The target is the UPF0235 protein TVNIR_1335 from Thioalkalivibrio: MTAAPLPRLLQVRVKPGARVSELRPGDDGTWIARVKAPPVDGRANDELVALIARQFGVARRQIRIRRGASGRSKWVEVAD

The starting binder is a nanobody, numbered sequentially along its chain: EVQLVESGGGLVQAGGSLRLSCVASGITVRDSTLAWYRQPPGNERDWVATIRGTTLTYADSVKGRFTVSRDNAKNTLYLQMNSLEPEDTATYYCWDIGRIIWGQGTLVTVSS

A model of the two together, with the target as the first chain:
Amino acid sequence: MTAAPLPRLLQVRVKPGARVSELRPGDDGTWIARVKAPPVDGRANDELVALIARQFGVARRQIRIRRGASGRSKWVEVAD
Amino acid sequence: EVQLVESGGGLVQAGGSLRLSCVASGITVRDSTLAWYRQPPGNERDWVATIRGTTLTYADSVKGRFTVSRDNAKNTLYLQMNSLEPEDTATYYCWDIGRIIWGQGTLVTVSS
């Protein structure tokens, strides 16, 4: 047995251009990510993947940001 | 229904040690993904550590000083805090990854 289950789908509100790189749960079942990267060319997404991988103890390949997420929220899938 | 109850907080001198407990009911600690968070006075909750199966991950600020463990027979998660610094002063919470609701936590005050 390698690991306990994770939620398969996370809703994450991303705040790019921050002074810190952090991921924390919100009060409503969502997650809040502050990332240093600007909101262009996928760098904010890469930083978000790294935060989730570290905090949840999963490999980056297990994490996929859903295509079509827009605005200030993203849906993130976490595979077993 | 899932309940997680933190205890073991108190006043400790800098350089000291303290062990926090988180007693669970409604879930099995062995089979759960659990985390410790802390909320310093006047600040937001910060991630401290996660235990997922045999995988342990720690925030950089506590790595090497804090250790997560569990006692499956007592259905209890622990946070061993060594080499405490005043910056570790916070209310500490344990948290099951699928939950939204936070408990009351346990206050740790580190004096210089």

The site spans the target's N-terminal loop (M1 to P7), the strands around P25 and W31, and a helix ending in R54, Q55 and F56, followed by G57. All structures and outcomes here reflect how a computer model sees the interface, and none was measured. Each step edits the template, the best binder so far.

Problem: What do R52→W and A59→D do? In CDR2, R52 hydrogen-bonds to the backbone of target A4 and G57 and rests against L6. A59 grazes target R54.

Solution: The variant is far less likely to bind, by the model, which cannot place it reliably. Losing arginine's hydrogen bonds may be responsible, but D59 could contribute. The template stays.

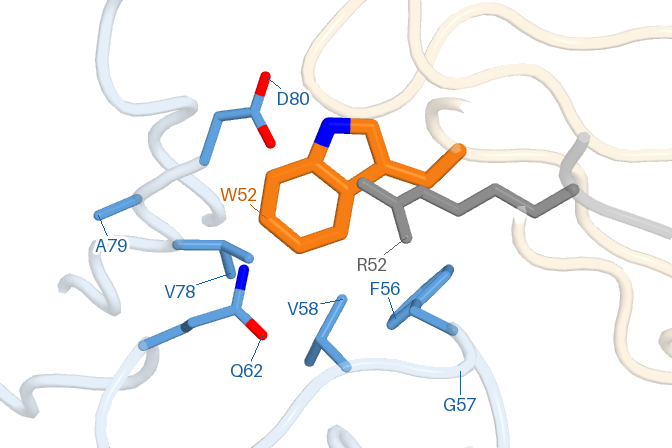
R52→W near target F56, G57 and V58, with the old side chain gray, the new one orange and target residues blue. Dashes in these pictures mark polar contacts in a single prediction; the description keeps to bonds found in a majority of the models.

Problem: What about R52→G with G53→L? R52 bridges target A4 and G57, and G53 brushes A4.

Solution: Predicted binding is much weaker, with no dependable pose, so both edits are dropped. Glycine removes the bridging side chain, while leucine may crowd the turn or restrict its backbone.

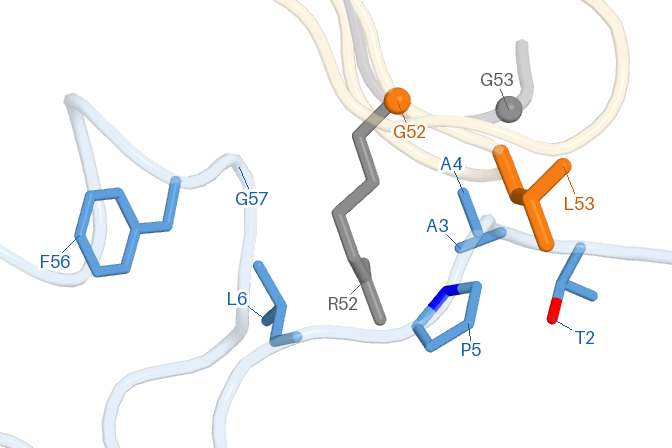
R52→G and G53→L near target A4, L6 and G57, laid onto the template's pose.

Problem: How does T57→N fare? This CDR2 threonine lies against target R54 and hydrogen-bonds to its backbone.

Solution: The design is predicted to bind more tightly and becomes the template. N57 makes the same contacts, so they do not explain the gain. Elsewhere, binder E44 adds a salt bridge to target R34, and binder T33 trades a hydrogen bond to target P5 for contact with L6.

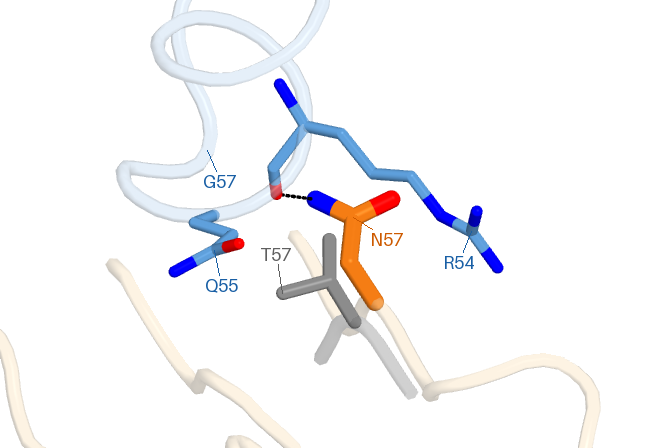
T57→N beside target R54, Q55 and G57.

Problem: What follows from I97→F and I100→R in CDR3? I97 touches target W31 and F56, and I100 touches G29.

Solution: By the model, this pair is far more likely to bind, and both edits enter the template. F97 keeps the old contacts and reaches target L6 and Q55, probably filling this largely hydrophobic patch better. R100 stays against target G29 and hydrogen-bonds to the T30 backbone. Binder R99 also meets target A4, while the salt bridge to R34 disappears. Neither edit is tested alone.

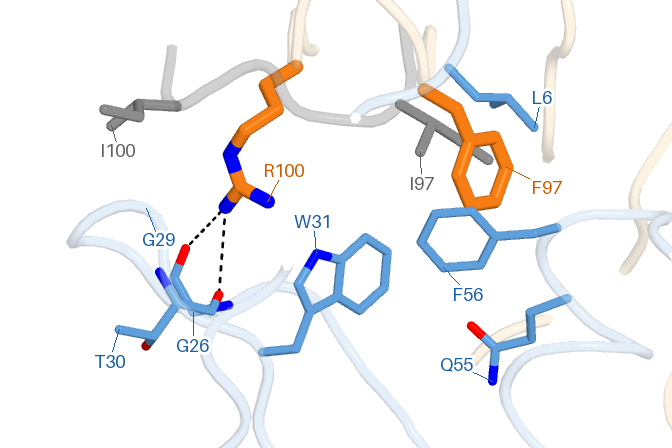
I97→F and I100→R among target L6, G29, T30, W31, Q55 and F56.

Problem: What happens with A59→P and F97→N? A59 skims target R54, while F97 nestles among L6, W31, Q55 and F56.

Solution: The model expects far weaker binding and finds no trustworthy pose. Small, polar asparagine probably leaves the hydrophobic patch unfilled, and proline may distort the backbone near target R54. Neither is kept.

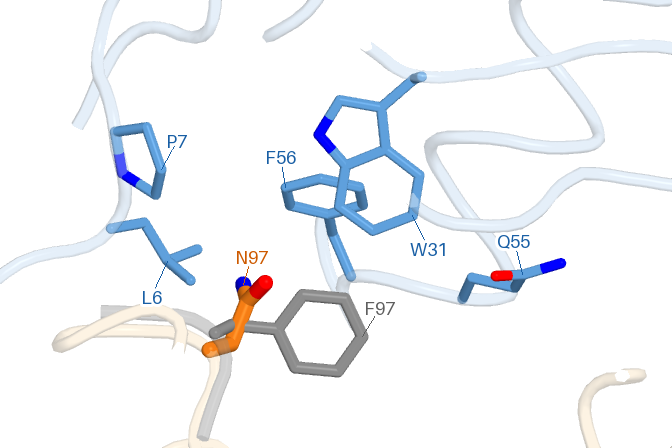
F97→N near target L6, W31, Q55 and F56, laid onto the template's pose.

Problem: What is the effect of T28→W and R100→F? In CDR1, T28 hydrogen-bonds to the backbone of target M1. R100 contacts target G29 and the T30 backbone.

Solution: Binding becomes much less likely, by the model, and the template stands. W28 finds no lasting partner, and F100 moves to target P7. Both hydrogen bonds vanish, though poorly accommodated rings could be the real cost.

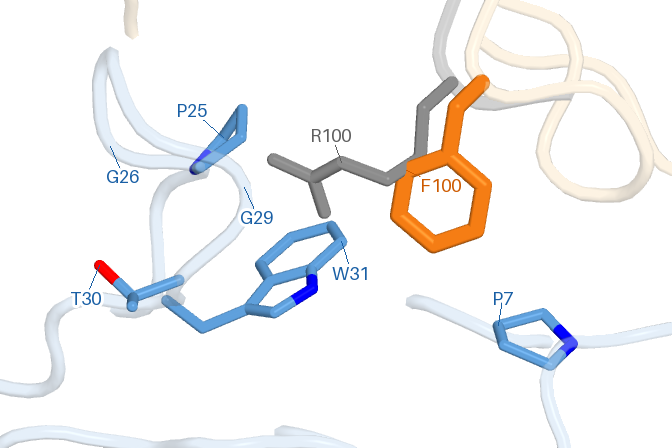
R100→F near target P7, G29, T30 and W31.

Problem: Where do D31→N and N57→T lead? D31 in CDR1 grazes target A3, and N57 holds target R54 and its backbone.

Solution: Predicted binding is about the same, so the template remains. Both positions keep their contacts, while binder Y37 gains target Q55 and binder T55 gains G57. Restoring threonine costs nothing evident in this pairing, which suggests that asparagine's advantage is modest or depends on context.

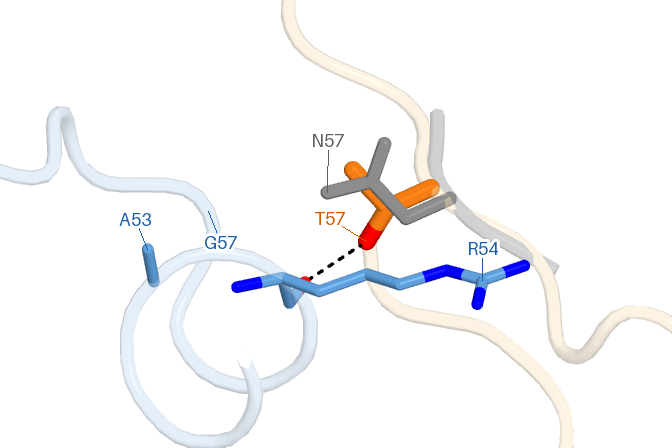
N57→T beside target A53, R54 and G57.

Problem: What does T55→I do? This CDR2 threonine only just reaches target G57.

Solution: The prediction hardly moves, and the edit is left out. I55 sits more fully against target G57, while binder R52 gains a hydrogen bond to the G57 backbone and loses contact with V58. These shifts may cancel.

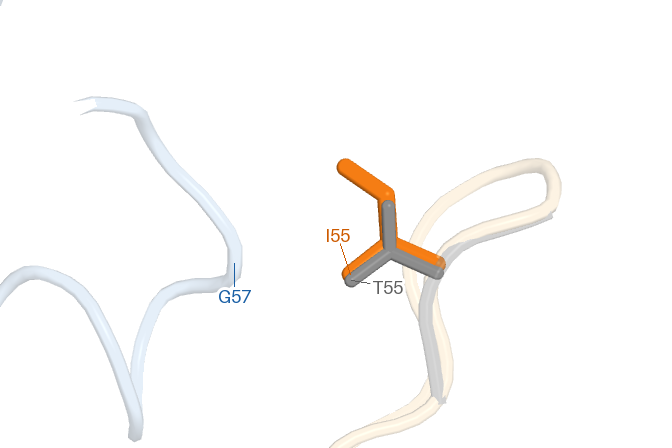
T55→I beside target G57.

Problem: How do T54→S and R100→A play out? Binder T54 has no regular partner, whereas R100 contacts target G29 and the T30 backbone.

Solution: The variant is about as likely to bind, by the model, and is not adopted. Neither new residue holds onto the target. R100's contacts therefore seem dispensable, which points toward F97 as the main source of their earlier joint gain.

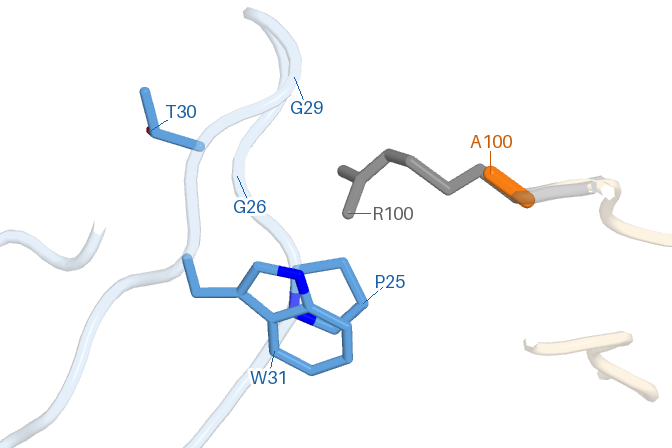
R100→A near target G29, T30 and W31.

Problem: What comes of D31→V? The aspartate makes only glancing contact with target A3.

Solution: Expected binding stays level, as does the template. Valine settles against target A3, but a methyl group near the chain's end probably offers too little surface to matter.

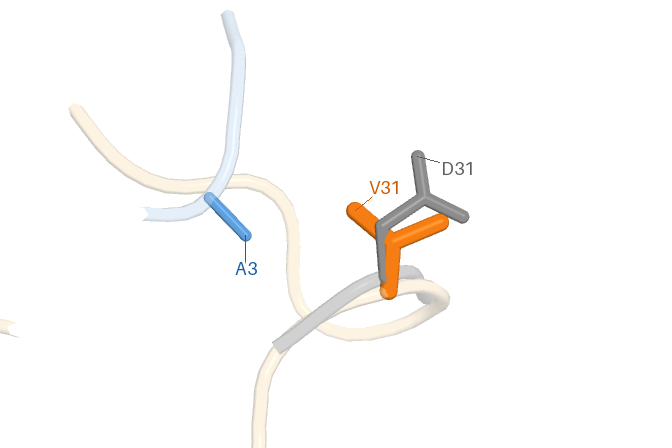
D31→V beside target A3.

Problem: What about F97→Y? The phenyl ring lies among target L6, W31, Q55 and F56.

Solution: The model sees no real difference, and F97 stays. Tyrosine keeps these contacts and adds a hydrogen bond to the target Q55 backbone. That bond may only repay the cost of removing water from the hydroxyl.

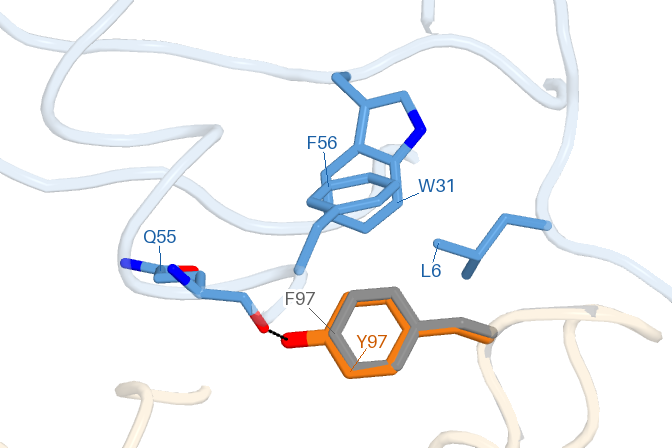
F97→Y among target L6, W31, Q55 and F56.

Problem: What do T28→I and R30→S bring? T28 hydrogen-bonds to the backbone of target M1, and binder R30 has no consistent partner.

Solution: Predicted binding is essentially unchanged, and neither edit is kept. I28 exchanges the hydrogen bond for nonpolar contact with target M1, and S30 stays unengaged. The original bond appears optional.

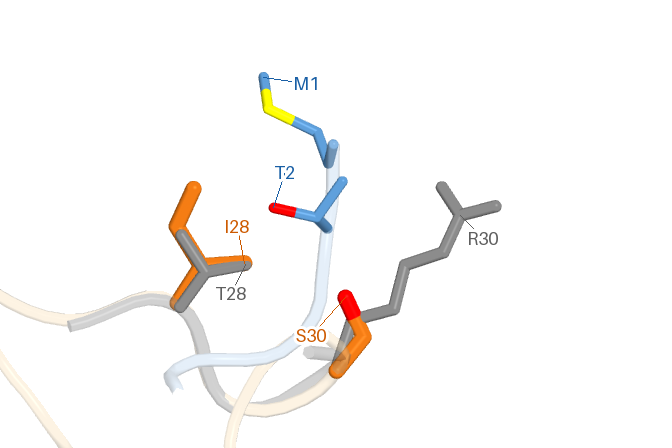
T28→I and R30→S near target M1 and T2.

Problem: How do F97→R and R100→Y fare? F97 occupies the patch around target L6, W31 and F56, while R100 lies by G29 and T30.

Solution: This variant is predicted to bind far more weakly, has no reliable pose, and is discarded. Burying a charge among hydrophobic residues is a plausible cause, although both variants with a ring at binder position 100 have now fared badly.

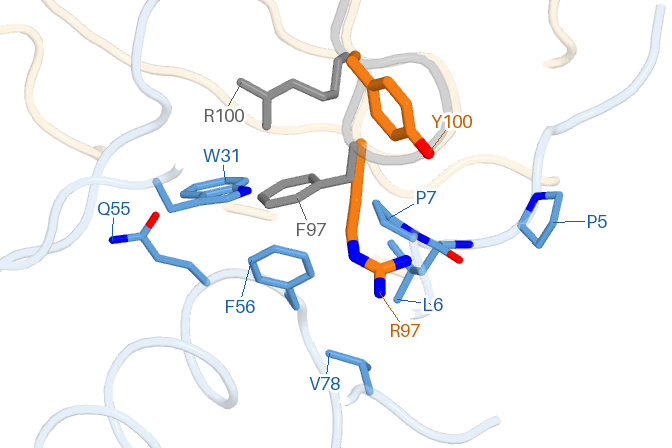
F97→R and R100→Y near target L6, P7, W31 and F56, laid onto the template's pose.

Problem: What happens with T33→Y and G98→R? T33 in CDR1 touches target L6, and G98 in CDR3 brushes A4 and P5.

Solution: By the model, the design is less likely to bind, so the template holds. Y33 adds target P7 and F56, including a hydrogen bond to the F56 backbone, and R98 rests on P5. Binder Y37 gains target Q55, but binder T50 loses its side-on contact with Q55, and R52 loses those with G57 and V58. The added bulk may push CDR2 away.

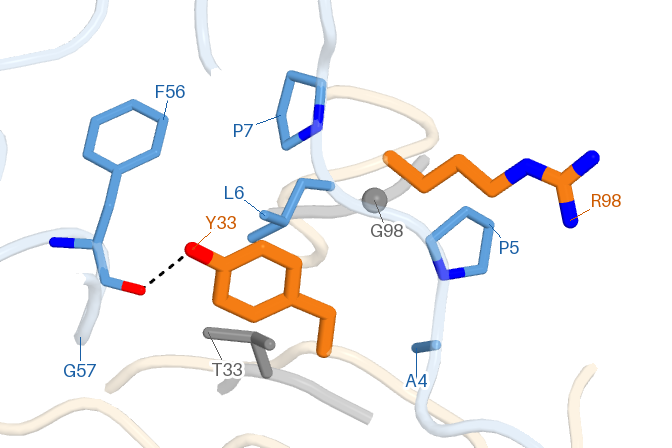
T33→Y and G98→R near target A4, P5, L6, P7 and F56.

Problem: What follows from T50→L and W95→I? T50 touches target Q55 and hydrogen-bonds to its backbone, while W95 covers target P25 and W31.

Solution: Predicted binding falls sharply, the model cannot settle on a pose, and the edits are set aside. Leucine lacks threonine's hydroxyl and isoleucine lacks tryptophan's broad face, so either loss could be responsible.

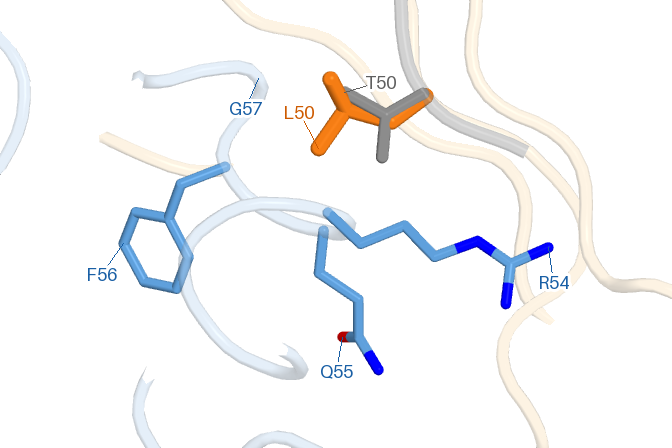
T50→L near target R54, Q55 and F56, laid onto the template's pose.

Problem: What is the effect of D31→M and R99→Y? D31 grazes target A3, and R99 in CDR3 leans on A4.

Solution: Tighter binding is predicted, and both edits join the template. M31 still only grazes target A3, whereas Y99 covers A3 and A4. A flat ring plausibly suits these small nonpolar residues, and earlier edits at binder position 31 made little difference, but tyrosine is not tested alone.

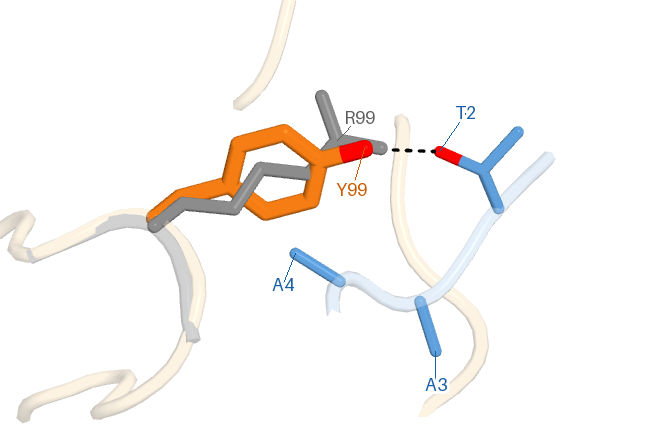
R99→Y beside target T2, A3 and A4.

The best design overall carries D31→M, T57→N, I97→F, R99→Y and I100→R. It has a confidently modelled interface and is far more likely to bind than the starting nanobody, by the model: EVQLVESGGGLVQAGGSLRLSCVASGITVRMSTLAWYRQPPGNERDWVATIRGTTLNYADSVKGRFTVSRDNAKNTLYLQMNSLEPEDTATYYCWDFGYRIWGQGTLVTVSS

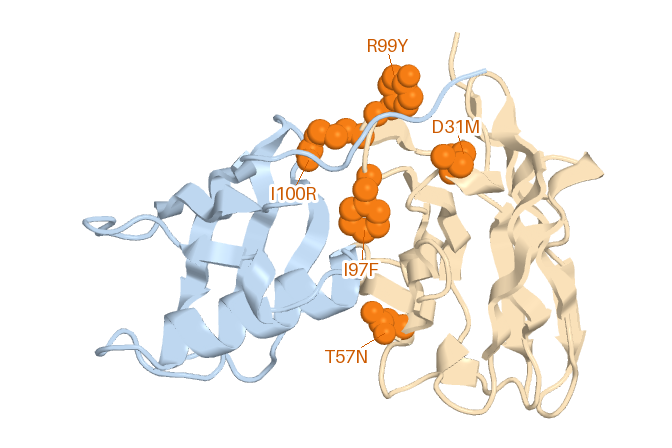
The final complex, with the target pale blue, the binder pale orange and side chains that differ from the start as orange spheres.

For this target, the predictions favor phenylalanine or tyrosine at binder position 97, against target L6, W31, Q55 and F56, and probably a ring at 99 over A3 and A4. They favor keeping binder R52 beside target G57, T50 bonded to the Q55 backbone, asparagine or threonine at 57 beside R54, and W95 against P25. The binder's framework supplies further contacts, untested by edits: Y37 and W102 on target P25, W47 on the helix, and salt bridges from E44 to target R24 and D60 to target R54. Binder positions 30, 31, 54 and 55 appear tolerant. The predictions argue against small polar or charged residues at 97, rings at 28 or 100, and extra bulk at 33 and 98, though each warning rests on paired edits.